The starting design is an 81-residue minibinder that lays its first helix along MAP kinase-activated protein kinase 3 (isoform 3), with support from a second helix.

Target sequence: MDGETAGEKGSLVPPPGALGGSALGGAPAPGVRREPKKYAVTDDYQLSKQVLGLGVNGKVLECYHRRSGQKCALKLLYDSPKARQEVDHHWQASGGPHIVRILDVYENMHHGKRCLLIVMECMEGGELFSRIQERGDQAFTEREAAEIMRDIGTAIQFLHSRNIAHRDVKPENLLYTSKEKDAVLKLTDFGFAKETTQNALQTPCYTPYYVAPEVLGPEKYDKSCDMWSLGVIMYILNPWWSHRPHSTQPECSRKTKITGMTSRKR

Starting binder: MSRREREAMHRRLRRQLREDRREWARQMFATRKGFLRILDDNPGLSNEEIEEAAEETQRRKDELNRKMERIEREFNRRMRQ

Structure prediction before any mutation:
């Protein structure tokens, strides 16, 4: 293996049979599904060696749009049905409020394997949790926490209105646009997202859906997961010595709840 | 203990509490995601099997919550000193 195709394994190249070309332009229109670009991502972007993140399914790199100089983030996913689903769900959500915007999507070859490349706006302000940690002894004010919760809730509401459950809402997936005080918090990472177009009268993909209505099947866990995450985030934003949030969103039909730090009075 | 020593202890206690809350939240999110992954990977589970998985998930969450409750009580006790 060594010395035979080392260059092909280190390069991002067009898939076989793809025609060359440039689709230089701005971000795609919100909510419009597009086909991935088949020419090399390096025609449009200069890649940085700086890794912004590592995940099980790929890494996120810094890149720069060649014409504008705009700093962007590039996520590489090896092709698979799950990778296609991630691109599809994120593309449907892009342009929504408090959702990280996709700028371009490419299909290239990397190390001899087909991959999808998602170019996104660069979230230079980092993760929500980093801001929580950097506050030291100073808790967020109730107003600041409420604004954060409203922004996250707005993203979730938008996704649910499009029948998408994110299912991995957590501080690590909530990023700020900049380090400035006017930065905007946005949700990213649609790798665990799922379509939730089922209603009570439809045949679900899972056979257990046909059992007792009070269970409602696995579908209730999809959207309720996002709401449950909101409750956990509210708890970690609250000052320990003031109010403790009370969650009433159970994970199962036995009405269990997130109760670690509950208060009966306000 | 001097006033300066007490204030330094309180800062250390607050920092530790934030770290404990972070770890608690990380484990809670991982536990929830693990449950959903079980459902995704096993679409043929019966309702009874789904409920059993949900109950195990809740038992794990209850353990995490009990641990955090103990940490909170110890924090409150030490902050009064």

At the center, binder Trp24, Phe29 and Leu36 cover a largely nonpolar surface. Binder arginines flank them on one side, and salt bridges from Lys33 and Asp40 on the other. All structures and changes in binding here come from computation, not experiment. Each round makes swaps in the working design, the best binder so far, and they carry forward only if the variant scores above it.

## Round 1: Positions 18 and 29

Binder Arg18 hydrogen-bonds to the backbone of target Gly136, while Phe29 nestles among target Lys170, Pro171, Trp228, Ser229 and Val232. What does p.Arg18His/p.Phe29Val do?

The variant is predicted to bind far worse. His18 loses the hydrogen bond, and Val29 reaches only target Lys170. Valine is probably too small for the site, though either swap could contribute.

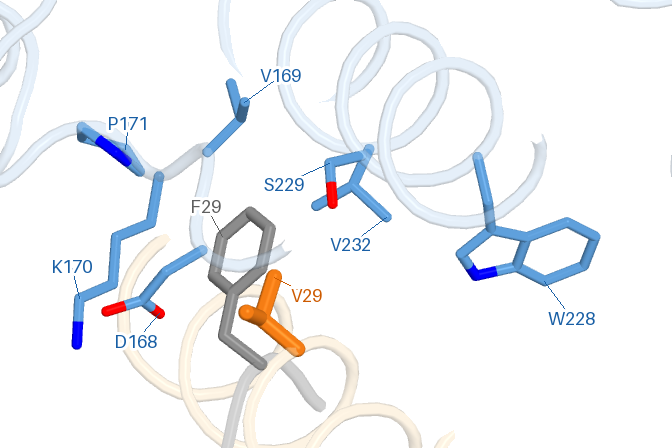
The p.Phe29Val swap, old side chain gray and new orange, with target residues including Lys170, Trp228 and Val232 in blue. Here and below, any dashes link polar atoms that lie close in one sampled model; the description keeps to bonds found in a majority of the models.

## Round 2: Positions 14 and 43

Binder Arg14 rests against target Asp137, and Pro43, in the binder's loop, has no lasting contact. How does p.Arg14Asn/p.Pro43Tyr fare?

It scores far below the working design. The variant cannot be placed reliably, so contacts offer no explanation; losing proline may disturb the turn between helices.

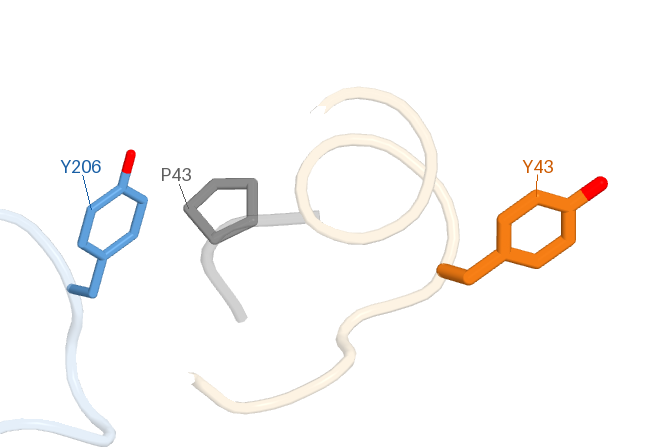
The p.Pro43Tyr swap near target Tyr206, overlaid on the earlier pose.

## Round 3: Positions 45 and 72

Binder Leu45 sits in the loop without a steady target partner, while Glu72 touches target Trp240. What follows from p.Leu45Pro/p.Glu72Phe?

The calculation strongly disfavors it, again without a dependable placement. Proline might strain the loop, but the swaps cannot be separated.

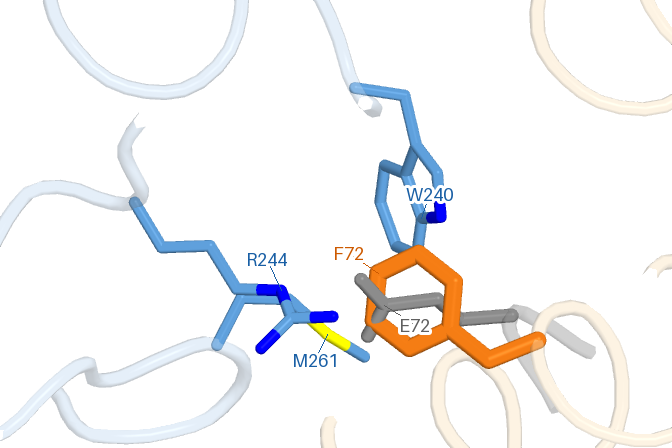
The p.Glu72Phe swap near target Trp240, Arg244 and Met261, overlaid on the earlier pose.

## Round 4: Positions 32 and 72

Binder Arg32 hydrogen-bonds to target Ser224 and the Tyr221 backbone and lies against Cys225 and Trp228. With binder Glu72 still beside target Trp240, what does p.Arg32Gln/p.Glu72Trp bring?

This variant is predicted to bind better and becomes the working design. In a shifted pose, Gln32 keeps target Cys225 and Trp228 without the hydrogen bonds, and Trp72 meets target Trp240 and Trp241. Either a smaller, neutral residue at 32 or the added aromatic contact might help.

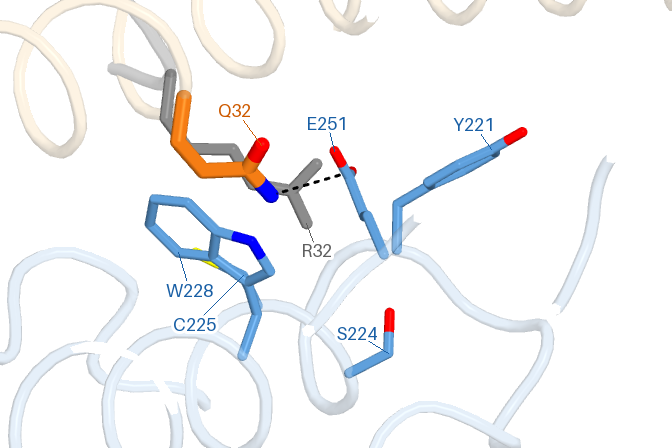
The p.Arg32Gln swap with target Tyr221, Ser224, Cys225 and Trp228.

## Round 5: Position 69

Binder Glu69, on the second helix, has no consistent target contact. Does removing its charge with p.Glu69Gln matter?

The variant scores about level. Gln69 only grazes target Arg244, suggesting a peripheral position.

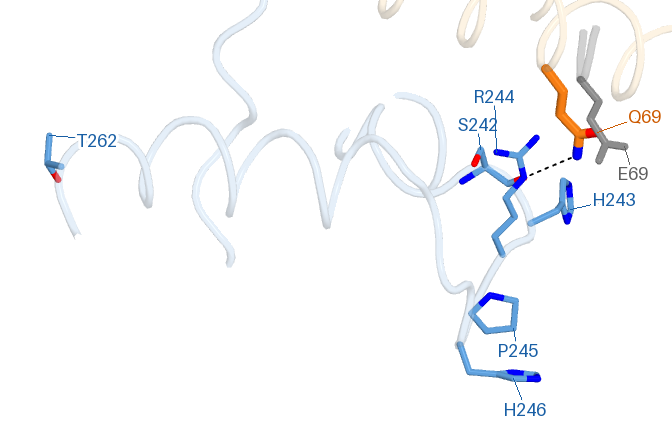
The p.Glu69Gln swap near target His243, Arg244 and Pro245.

## Round 6: Positions 39 and 61

Binder Leu39 leans on target Tyr221, and Lys61 on target Trp228. What comes of p.Leu39Ile/p.Lys61Ile?

Predicted binding hardly changes. Ile39 meets target Pro218 instead, while Ile61 retains target Trp228, which suggests that contact needs no charge.

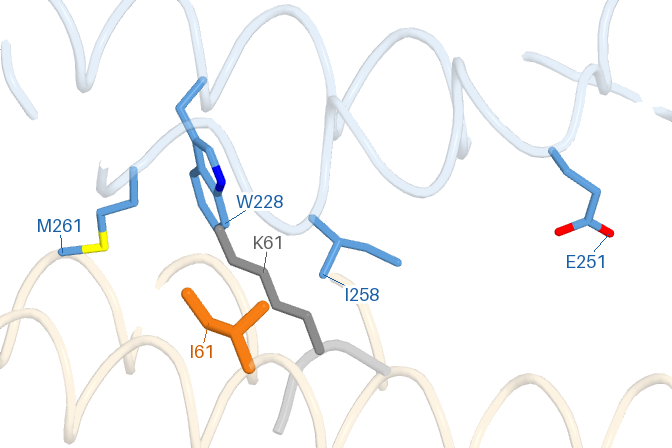
The p.Lys61Ile swap with target Trp228, Ile258 and Met261.

## Round 7: Positions 35 and 68

Binder Phe35 touches target Tyr221, whereas Met68 has no regular partner. How does p.Phe35Ile/p.Met68Leu compare?

The calculation has no clear preference. Ile35 loses its contact as Leu68 finds target Tyr235, so loss and gain may cancel.

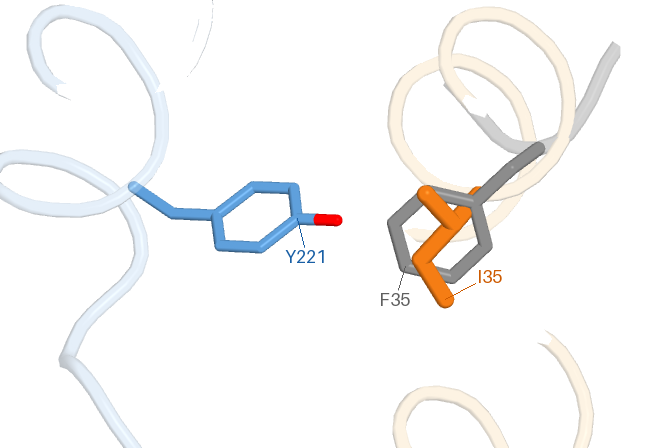
The p.Phe35Ile swap beside target Tyr221.

## Round 8: Positions 24 and 29

Binder Trp24 covers target Val232 and Tyr235, and Phe29 fills the site running from target Lys170 to Val232. What happens with p.Trp24Ile/p.Phe29Glu?

It scores far below the working design. Ile24 makes no steady contact, and Glu29 keeps only target Lys170. As with valine, losing the ring at 29 probably leaves nonpolar surface uncovered, although Ile24 may share the blame.

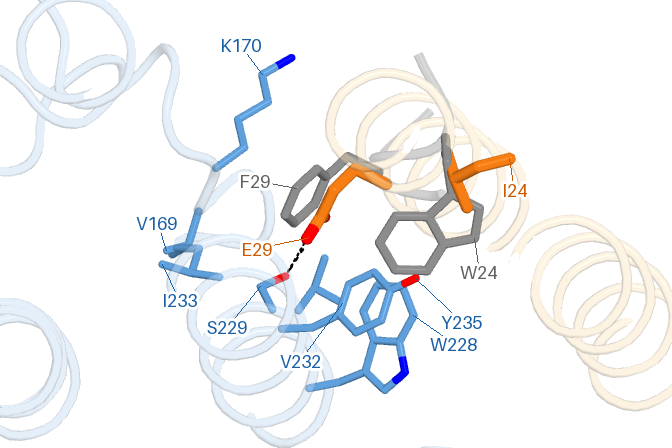
The p.Trp24Ile/p.Phe29Glu swaps with target Lys170, Trp228, Val232 and Tyr235.

## Round 9: Position 32

Binder Gln32 lies against target Cys225 and Trp228. What does the less polar p.Gln32Met do?

The variant is predicted to bind about equally well. Met32 has the same partners, so the amide appears dispensable.

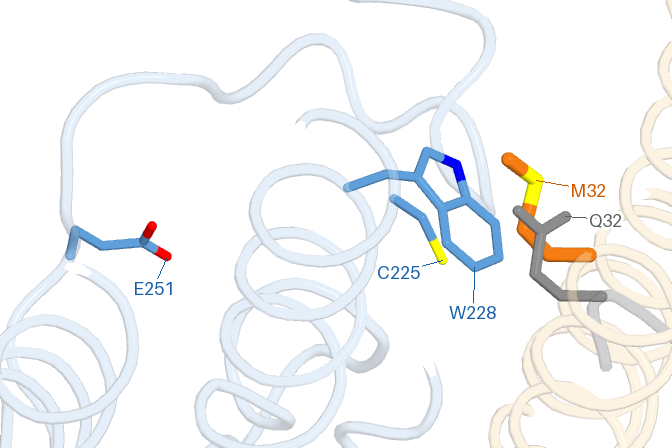
The p.Gln32Met swap with target Cys225, Trp228 and Glu251.

## Round 10: Position 36

Binder Leu36 sits among target Arg167, Phe192, Tyr221 and Cys225. Does moving its branch point with p.Leu36Ile register?

The two designs score about alike. Ile36 keeps those neighbors, suggesting room for either aliphatic shape.

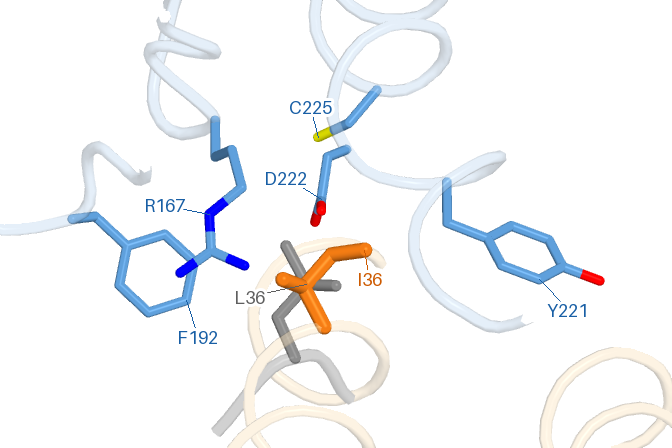
The p.Leu36Ile swap among target Arg167, Phe192, Tyr221 and Cys225.

## Round 11: Positions 18 and 40

In the working design, binder Arg18 forms a salt bridge with target Asp137, and Asp40 pairs with target Arg167 and Lys194. Where does p.Arg18Asn/p.Asp40Trp land?

It is heavily disfavored by the calculation. Asn18 hydrogen-bonds to the backbone of target Gly136, and Trp40 presses against target Lys82, Arg167 and Phe192. The lost salt bridges probably outweigh a new one between binder Asp41 and target Lys82.

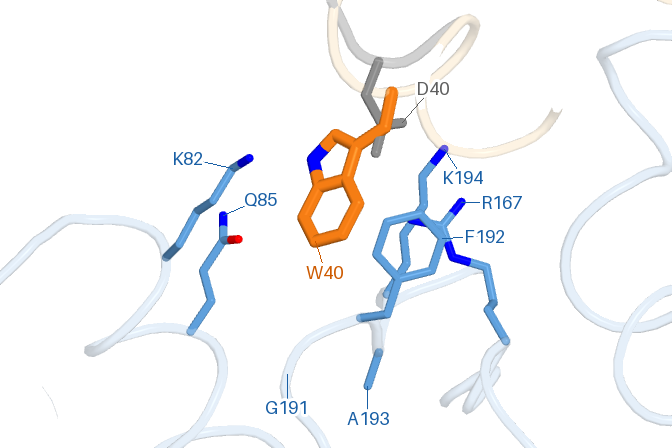
The p.Asp40Trp swap with target Lys82, Arg167, Phe192 and Lys194.

## Round 12: Positions 24 and 33

Binder Trp24 contacts target Val232 and Tyr235, while Lys33 pairs with target Asp168 and touches Phe192. What about p.Trp24Phe/p.Lys33Arg?

Predicted binding stays much the same. Phe24 retains target Tyr235, and Arg33 preserves the salt bridge, though close to the like charge of target Lys170. Both seem to conserve the chemistry that matters.

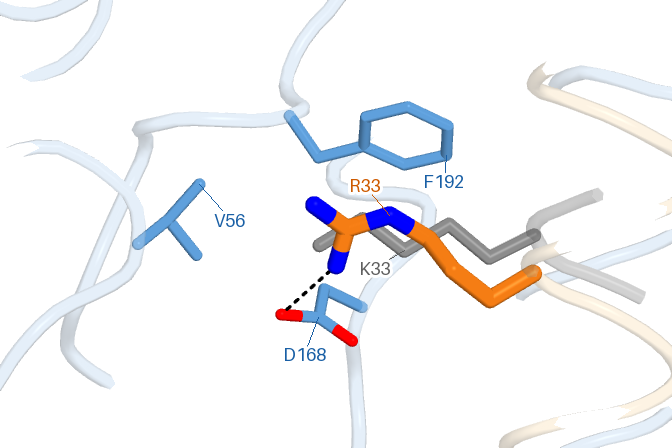
The p.Lys33Arg swap with target Val56, Asp168 and Phe192.

## Round 13: Positions 55 and 72

Binder Glu55 has no stable target contact, and Trp72 rests on target Trp240 and Trp241. How does p.Glu55Asp/p.Trp72Glu turn out?

The calculation favors it, and both swaps carry forward. Asp55 also lacks a partner, while the restored Glu72 hydrogen-bonds to target Tyr235 in a shifted pose. That bond may help, though an indirect effect of Asp55 is possible. The result also hints that Gln32 mattered more than Trp72 in round 4.

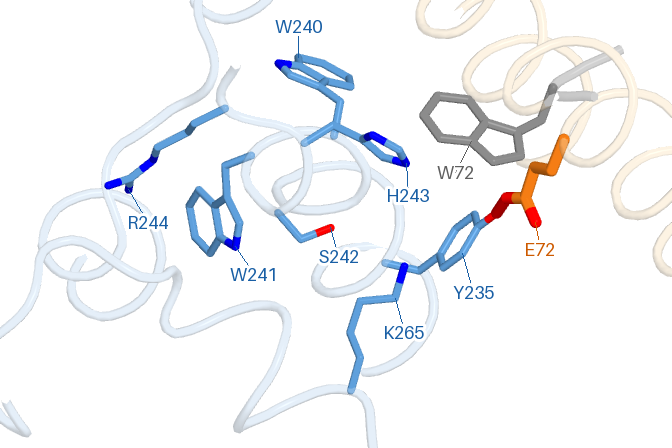
The p.Trp72Glu swap with target Tyr235, Trp240 and Trp241.

## Round 14: Positions 18 and 40

Binder Arg18 now touches target Ile132 and bonds to the Gly136 backbone; binder Asp40 still bridges target Arg167 and Lys194. What does p.Arg18Val/p.Asp40Tyr yield?

This variant is predicted to bind much worse. Val18 loses contact, while Tyr40 meets target Lys82 and Phe192 and bonds to the Gly191 backbone. Again, a ring seems a poor substitute for a carboxylate facing positive charges, though position 18 changes too.

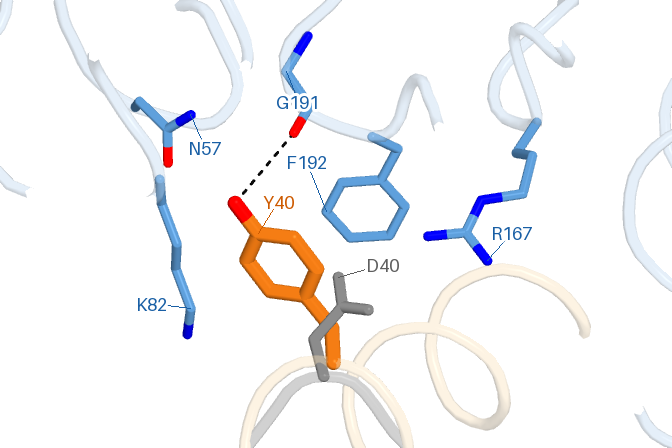
The p.Asp40Tyr swap with target Lys82, Arg167, Gly191 and Phe192, the old binder overlaid on the new pose.

## Round 15: Positions 18 and 47

Binder Arg18 holds target Ile132 and Gly136, while Asn47 skims target Pro213 and Gly217. What is the effect of p.Arg18Asn/p.Asn47Asp?

It scores roughly even with the working design. Asn18 merely brushes target Asp137, and Asp47 keeps the same faint contacts. Arg18 thus looks replaceable, pointing to the loss of Asp40 in rounds 11 and 14, and of Phe29 in round 1, as the likelier costs.

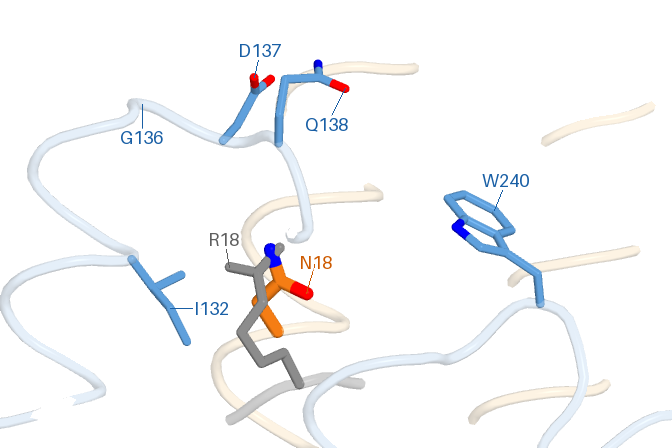
The p.Arg18Asn swap with target Ile132, Gly136 and Asp137.

## Round 16: Position 22

Binder Arg22 lies on target Phe129 and hydrogen-bonds to target Gln133. How does p.Arg22Leu fare?

It scores above the working design and is kept. Leu22 fits against target Phe129, Ile132 and Gln133, and binder Arg15 and Arg18 gain contacts nearby. A compact hydrophobic side chain probably suits this partly nonpolar patch better than a long, charged one.

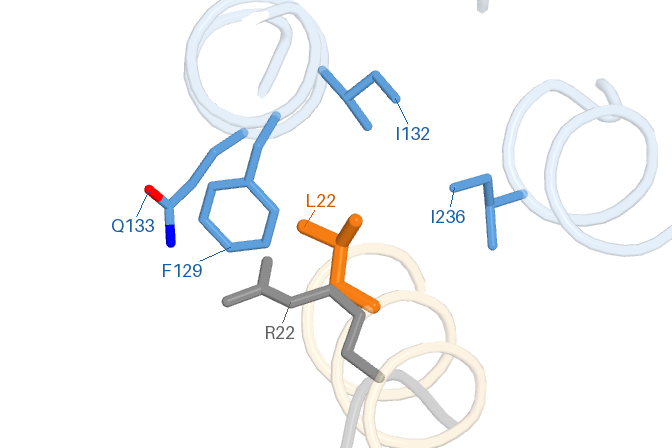
The p.Arg22Leu swap with target Phe129, Ile132, Gln133 and Ile236.

## Round 17: Positions 24 and 61

Binder Trp24 spans target Val232 and Tyr235, and Lys61 adjoins target Trp228. What results from p.Trp24Leu/p.Lys61Met?

The calculation rates it about the same. Leu24 scarcely reaches target Tyr235, while Met61 keeps target Trp228. A ring at 24 appears optional, although new contacts elsewhere, such as binder Leu22 with target Ile236, may compensate.

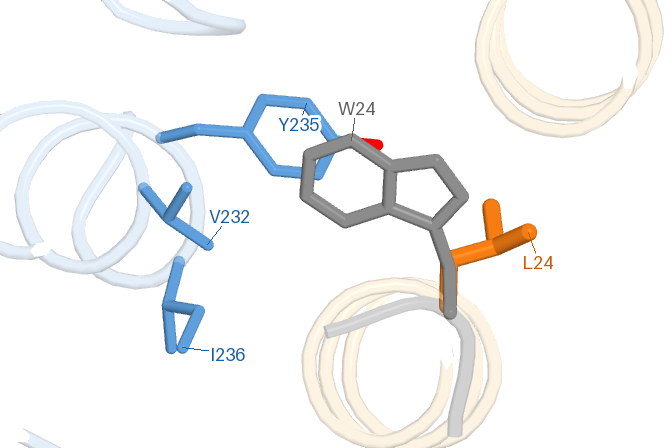
The p.Trp24Leu swap with target Val232, Tyr235 and Ile236.

## What this target wants

The best design overall carries p.Arg22Leu/p.Arg32Gln/p.Glu55Asp, with position 72 back at glutamate. Its interface is modelled with confidence, and it is predicted to bind far better than the start.

Final binder: MSRREREAMHRRLRRQLREDRLEWARQMFATQKGFLRILDDNPGLSNEEIEEAADETQRRKDELNRKMERIEREFNRRMRQ

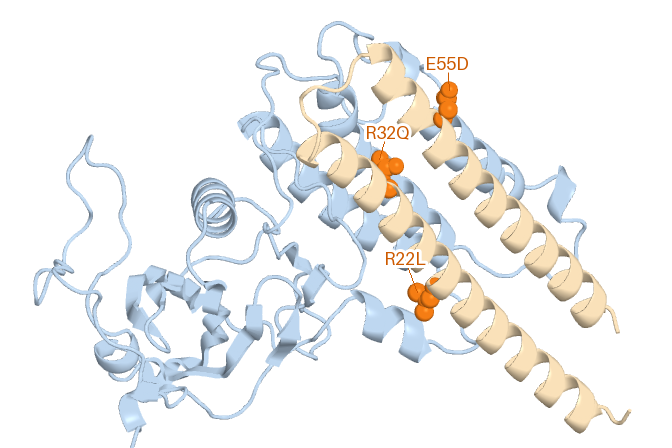
The whole final complex, target pale blue and binder pale orange, with side chains that differ from the start as orange spheres.

The predictions favor a first helix with a nonpolar face: leucine at 22 against target Phe129 and Ile132, phenylalanine at 29 beside target Pro171, Trp228 and Val232, and leucine or isoleucine at 36 near target Phe192. Neutral glutamine or methionine suits 32. Only the gain from Leu22 is isolated by a single swap.

They also favor matched charges, with lysine or arginine at 33 for target Asp168 and aspartate at 40 for target Arg167 and Lys194. On the second helix, glutamate at 72 can hydrogen-bond to target Tyr235. Binder positions 18, 24, 35, 39 and 61 tolerate some variation. Judging from paired swaps, the changes to avoid are a small or acidic residue at 29, an aromatic ring at 40 and, less certainly, adding or removing proline in the binder's loop.